Side-chain replacements in a minibinder against a HEPN domain-containing protein

The binder covers a mostly helical surface of a HEPN domain-containing protein from Hyphomicrobiales, where aliphatic and aromatic side chains lie among polar and charged ones. The 65-residue minibinder meets this surface with two helices and the long loop between them. All structures and binding changes described here are computational predictions, not experimental observations.

Target sequence: MSERGVDLAWSIFSDLPDEPETKYGAMLVNWNGQTGRTTYDMAQSYKTAAFRLLDEAGSCNESWESVDPILFCFRHALELNLKALYEALPKRNHGLRDLANHLHDRLTSCYQQSQLDWLRDRIVEFDTVDPHSTAFRYDDVANANVAPEVWVDFAQFRLIMNAIFSALDRVRLDDFERVRKET

Starting binder sequence: MDLKNLTKEELIAAADEFIDKHSFGLKSDDGDDDDEDSITEEQWEEFLEIFKEFIEALQEHQAQQ

Here is the predicted structure of the unmutated complex.
Amino acid sequence: MSERGVDLAWSIFSDLPDEPETKYGAMLVNWNGQTGRTTYDMAQSYKTAAFRLLDEAGSCNESWESVDPILFCFRHALELNLKALYEALPKRNHGLRDLANHLHDRLTSCYQQSQLDWLRDRIVEFDTVDPHSTAFRYDDVANANVAPEVWVDFAQFRLIMNAIFSALDRVRLDDFERVRKET
Amino acid sequence: MDLKNLTKEELIAAADEFIDKHSFGLKSDDGDDDDEDSITEEQWEEFLEIFKEFIEALQEHQAQQ
Repeated sequence: MSERGVDLAWSIFSDLPDEPETKYGAMLVNWNGQTGRTTYDMAQSYKTAAFRLLDEAGSCNESWESVDPILFCFRHALELNLKALYEALPKRNHGLRDLANHLHDRLTSCYQQSQLDWLRDRIVEFDTVDPHSTAFRYDDVANANVAPEVWVDFAQFRLIMNAIFSALDRVRLDDFERVRKET
Repeated sequence: MDLKNLTKEELIAAADEFIDKHSFGLKSDDGDDDDEDSITEEQWEEFLEIFKEFIEALQEHQAQQ
């Protein structure tokens, strides 16, 4: 008997399926914090989903219908990726601009200035479009006059976002090596 | 590389490979060529030039469709 009293006939969520090893399409969610998924793992999940959505939209006549969810997923993946690089998060709320500037300042001695400038400028560019993390979530009066109009070229966007995520992955790897050496 | 002869899918795959191989790298000011762990300013500028070529090629494919 279910402890929650859930009637499976009309519930969105279910109990353990009868044959979980062979039952396709069943997935356990929210394993009471036991999954071990990190912020970085979540960032990678959203990144993978975002690229899949972008590639699908670029292959069919649906790009105008999907652009806001696509940009939301990319923005969220980017935010999570940046937050995964900071030990003290989430004690402060930081927009993409603040995260990018902080990363730039922290890494000044580790990378070429032109690399750091490029990375910061690309992330700040995204923040300028969505400074409050709401531009792609809602399509109502609440967003009026908050975000500028922009054109999204899917080819350009795809390659630049891939380069940004690749750069952040490298920074994450180098941070692990640097911390290890300083102990 | 002659990017104009690639299909859109081949171009994306080539760009992804280029980005993966020539990702961000630790600063190297004195010409230390232990290649994959560090890059010079010139190598980064070269990356940006090639990266721009991939963008332009992919944009041209989109304009043809």

Each mutant is made from, and compared with, the template, meaning the best binder so far. Every replacement is in the binder.

With Leu26 to Met in place, the binder is predicted to match the template. In the loop, leucine rests against target Cys110, Tyr111 and Asp174. Methionine, also nonpolar, keeps the latter two, so the Cys110 contact seems dispensable. The template keeps leucine.

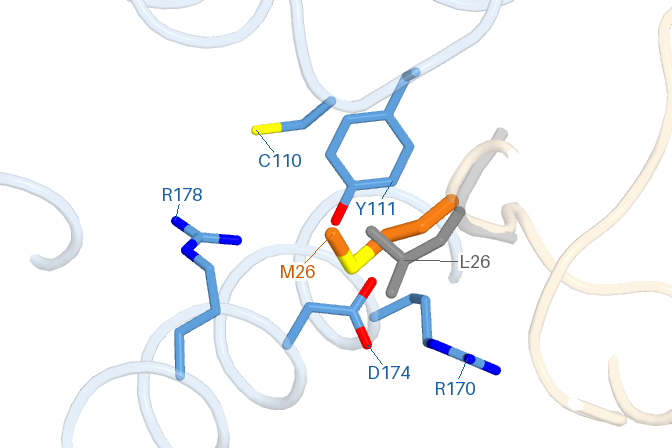
Leu26 to Met, with the old side chain gray, the new one orange, and target Cys110, Tyr111, Arg170, Asp174 and Arg178 blue. In every panel, a dashed line is a polar contact in that particular model; some don't hold up in repeat predictions, and the text doesn't count them.

What Phe24 to Gln produces is far weaker predicted binding. This loop phenylalanine nestles among target Tyr111, Gln115, Leu116, Leu119, Ala167, Arg170 and Val171, whereas the mutant cannot be placed reliably on the target. A polar amide probably cannot stand in for a ring in this largely hydrophobic pocket, and phenylalanine stays.

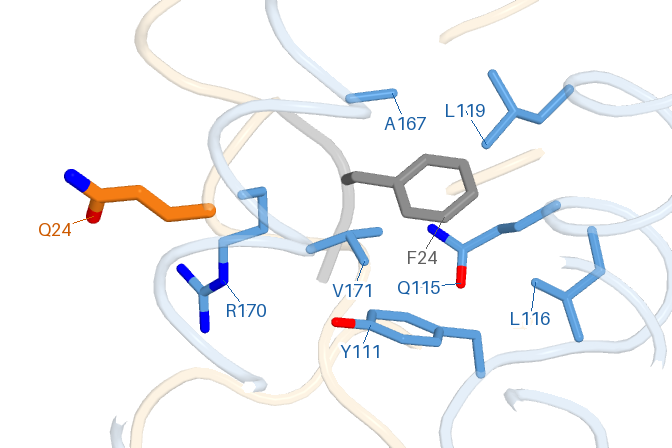
Phe24 to Gln, overlaid on the template's pose, amid target residues including Tyr111, Leu119 and Val171.

In modelled binding, the Leu58 to Met mutant is unchanged. Either side chain reaches from the second helix to target Ala155 and Leu159, suggesting that this nonpolar patch accepts both shapes. The replacement is not adopted.

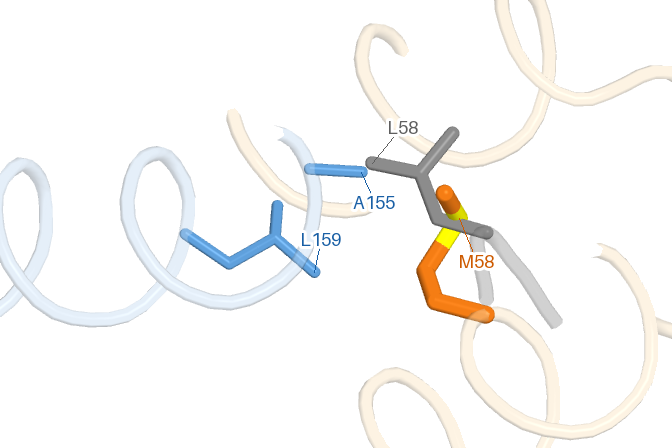
Leu58 to Met, with target Ala155 and Leu159.

Leu26 to Glu renders the modelled binder no more or less sticky toward the target. Glutamate still lies against target Tyr111 and Asp174 but leaves Cys110. It forms a salt bridge with target Arg178, which may offset repulsion from the like-charged Asp174. Leucine remains.

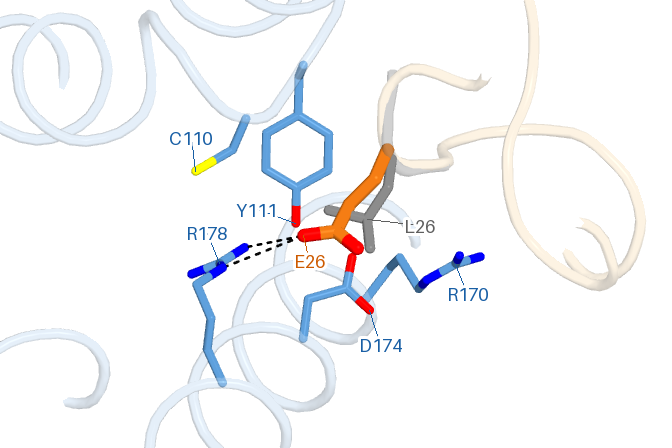
Leu26 to Glu, with target residues including Tyr111, Asp174 and Arg178.

No effect on affinity is expected from Phe24 to Tyr. The ring keeps its neighbors in the target pocket except Leu116. Tyrosine adds a hydrogen bond to the backbone of target Gln115, and its own backbone bonds to target Arg170. Set beside the glutamine result, this suggests that filling the pocket with a ring matters most. The template is unaltered.

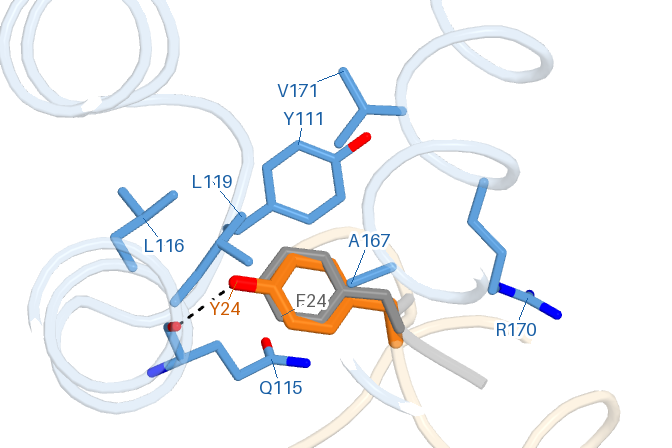
Phe24 to Tyr, with target residues including Tyr111, Gln115, Leu119 and Arg170.

Carrying Lys8 to His, the binder appears to equal the template in computed binding. The lysine, in the first helix, only grazes target Gly58, and histidine finds no lasting partner, so little seems to be at stake. Lysine is retained.

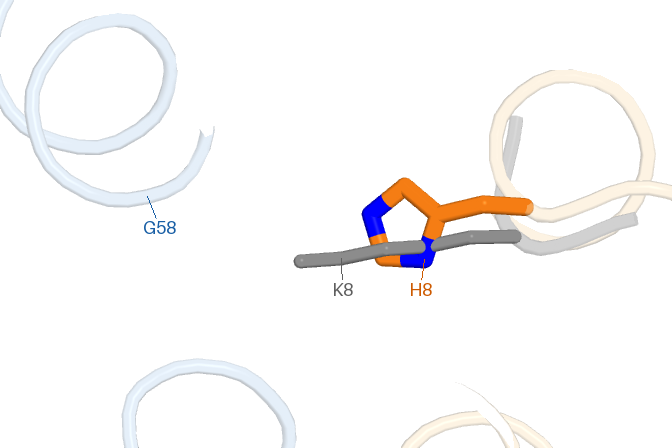
Lys8 to His, with target Gly58.

Gln62 to Glu produces unaltered binding in the prediction. Near the end of the second helix, glutamine touches target Ala155 and hydrogen bonds to its backbone. Glutamate gives up those contacts and brings a negative charge near target Asp153. The contacts do not explain why this costs nothing. Glutamine stays.

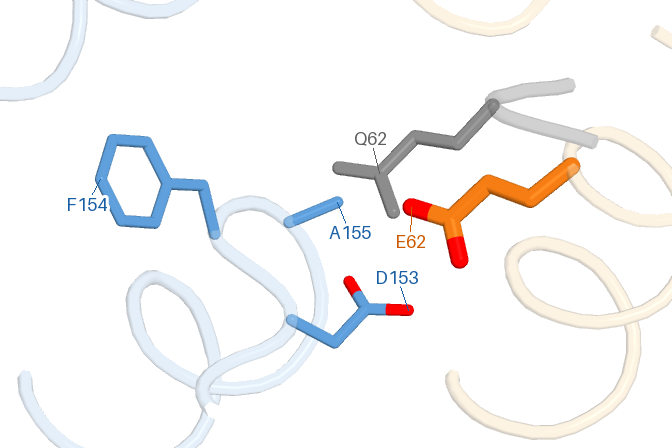
Gln62 to Glu, with target Asp153, Phe154 and Ala155.

In predicted binding, the Ala15 to Val mutant is impaired. Both residues face target Leu159 from the first helix, while binder Gln62 loses its hydrogen bond to target Ala155 in the mutant. The bulkier, branched valine may crowd a close approach, and it is also less suited to a helix. Alanine is kept.

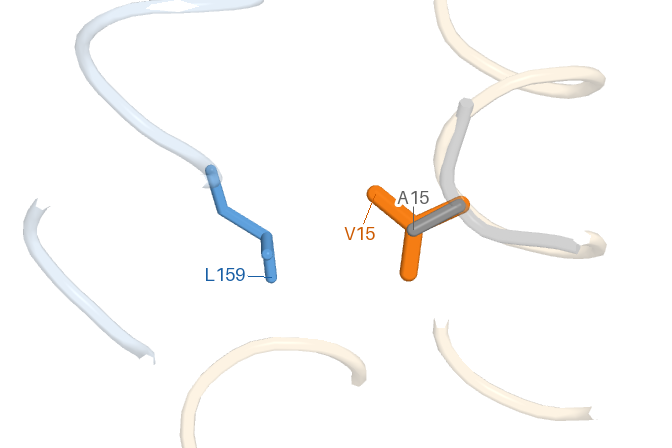
Ala15 to Val, with target Leu159.

Glu45 to Asp leaves the binder's computed hold on the target about the same. Neither acid at this second-helix position engages the target steadily. Hydrogen bonds from binder Glu41 to target Ser114 and from binder Gln62 to target Ala155 disappear without evident penalty. The template stands.

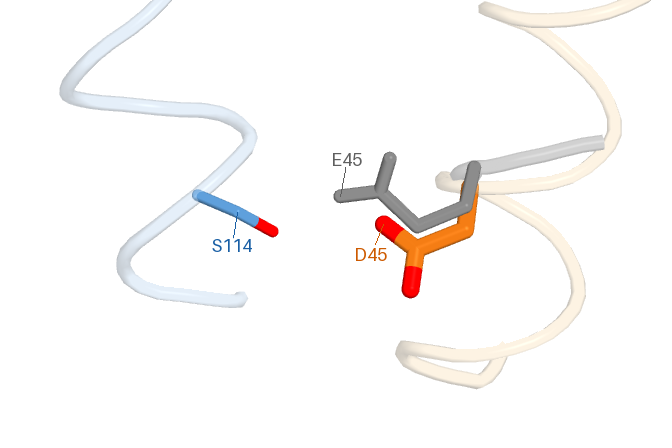
Glu45 to Asp, with target Ser114.

The expected effect of Glu41 to Thr on affinity is detrimental. Early in the second helix, glutamate hydrogen bonds to target Ser114, whereas threonine bonds to target Gln112. Reduced reach or lost charge may be responsible, and new contacts along the binder loop do not appear to compensate. Glutamate remains.

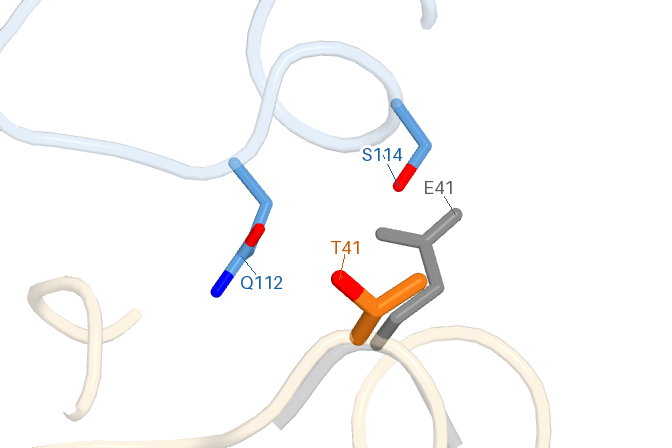
Glu41 to Thr, with target Gln112 and Ser114.

With Ile12 to Leu in place, the binder is predicted to outbind the template. Both isomers lean from the first helix against target Arg158, and no new contact accounts for the gain. Leucine may fit the arginine's aliphatic stem better, or help through its greater helix propensity. This mutant becomes the template.

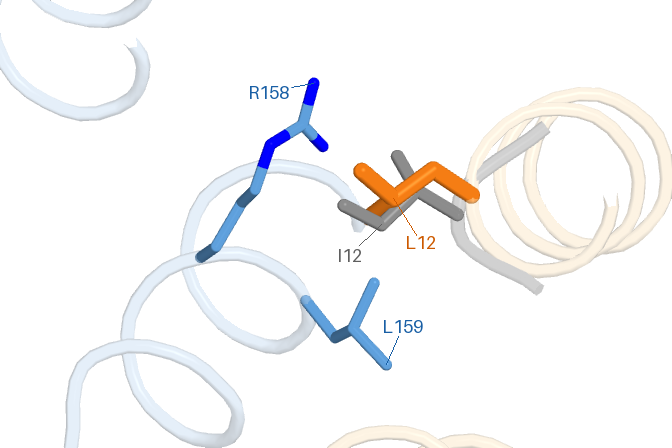
Ile12 to Leu, with target Arg158 and Leu159.

What Ala15 to Gly yields is unaltered modelled binding. In the new template, alanine only brushes target Leu159, as does glycine. Together with the valine result, this suggests that being small matters more here than making contact. Alanine stays.

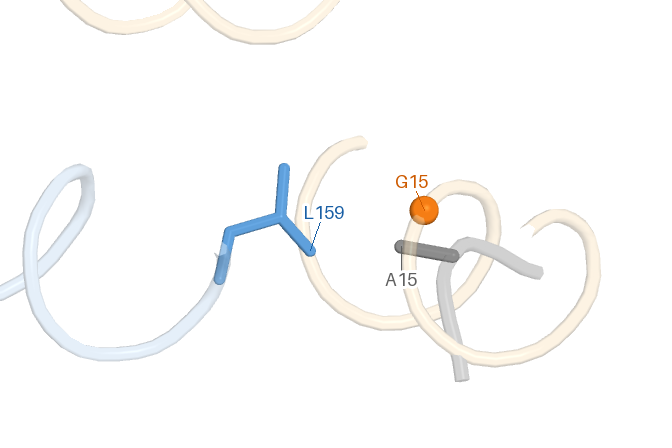
Ala15 to Gly, with target Leu159.

In computed binding, the Glu41 to Asp mutant is impaired. Aspartate preserves the charge and the hydrogen bond to target Ser114, and also touches target Gln112. Since threonine and aspartate are both shorter than glutamate, length or helix preference seems a likelier cause than that bond. The replacement is dropped.

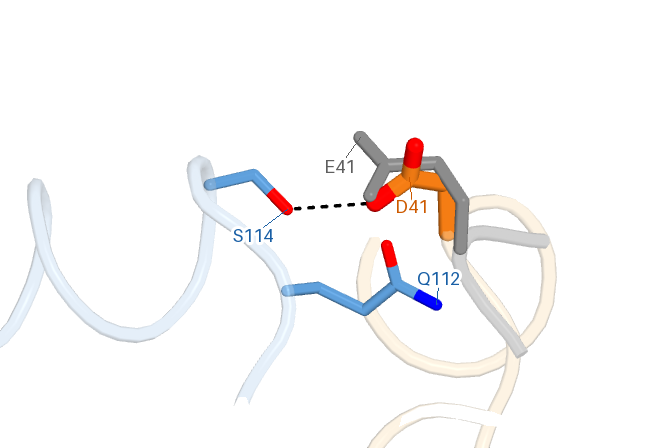
Glu41 to Asp, with target Gln112 and Ser114.

Asp16 to Asn renders the binder less sticky toward the target in the prediction. From the first helix, aspartate forms a salt bridge with target Arg158 and a hydrogen bond with target Asn162. The similarly sized but neutral asparagine keeps only the hydrogen bond, which points to the charge pair as the useful feature. Aspartate is retained.

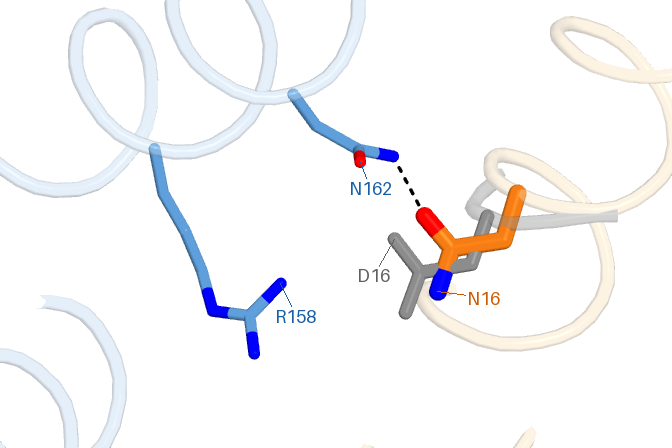
Asp16 to Asn, with target Arg158 and Asn162.

The predicted effect of Leu12 to Glu on affinity is strongly detrimental. Leucine lies along target Arg158, and although glutamate could in principle pair with that arginine, no dependable binding arrangement emerges. The position probably needs a nonpolar side chain, as isoleucine and leucine both provide. Leucine stays.

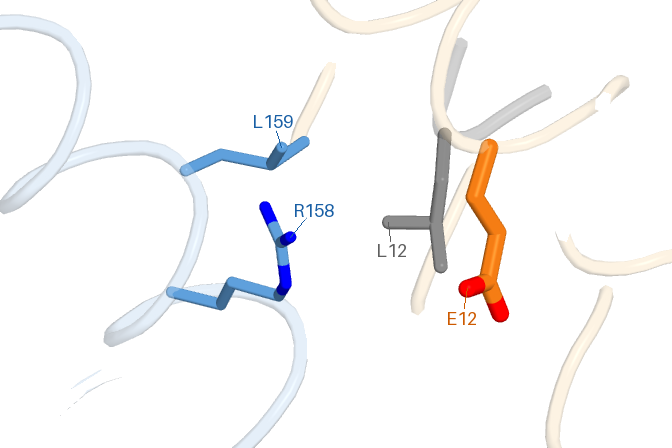
Leu12 to Glu, overlaid on the template's pose, with target Arg158 and Leu159.

With Glu36 to Trp in place, the binder is expected to outbind the template. The loop glutamate has no persistent target partner, and tryptophan only skims target Arg170, so direct contact hardly explains the gain. Exchanging a charge for a large ring might help settle this very acidic loop. The replacement is carried forward.

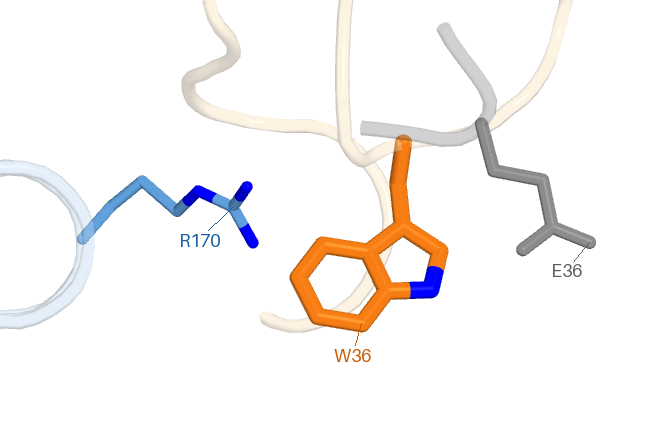
Glu36 to Trp, with the previous binder overlaid on the new pose beside target Arg170.

The best design combines Ile12 to Leu with Glu36 to Trp, and its predicted binding is far better than that of the starting binder.

Final binder sequence: MDLKNLTKEELLAAADEFIDKHSFGLKSDDGDDDDWDSITEEQWEEFLEIFKEFIEALQEHQAQQ

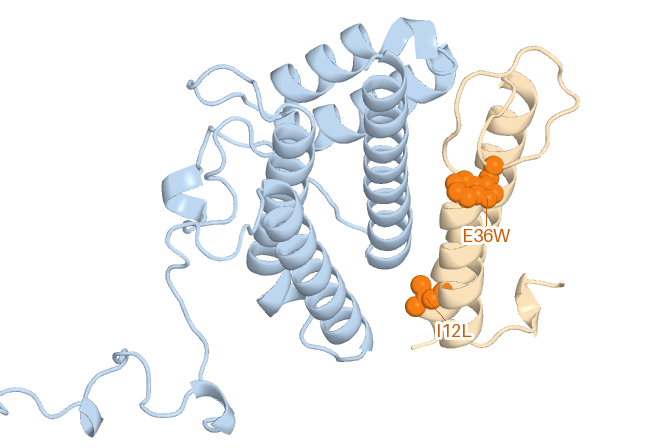
The final complex, with the target pale blue, the binder pale orange, and side chains that differ from the start as orange spheres.

The predictions favor an aromatic ring, Phe or Tyr, at binder position 24, in the pocket around target Tyr111, Leu119 and Val171. Beside target Arg158, they favor leucine at position 12 for nonpolar contact and aspartate at 16 for the salt bridge. They also prefer a small residue at 15, glutamate at 41 and, for less clear reasons, tryptophan at 36. Binder Ile19, Trp44, Phe51 and Ile55 supply further hydrophobic contact, and the loop backbone hydrogen bonds to the target, though these features are not directly tested. Binder positions 8, 26, 45, 58 and 62 tolerate the replacements tried. The predictions argue most strongly against trading the ring at 24 for a polar amide or placing an acid at 12, and also against added bulk at 15, loss of charge at 16 and a shorter side chain at 41.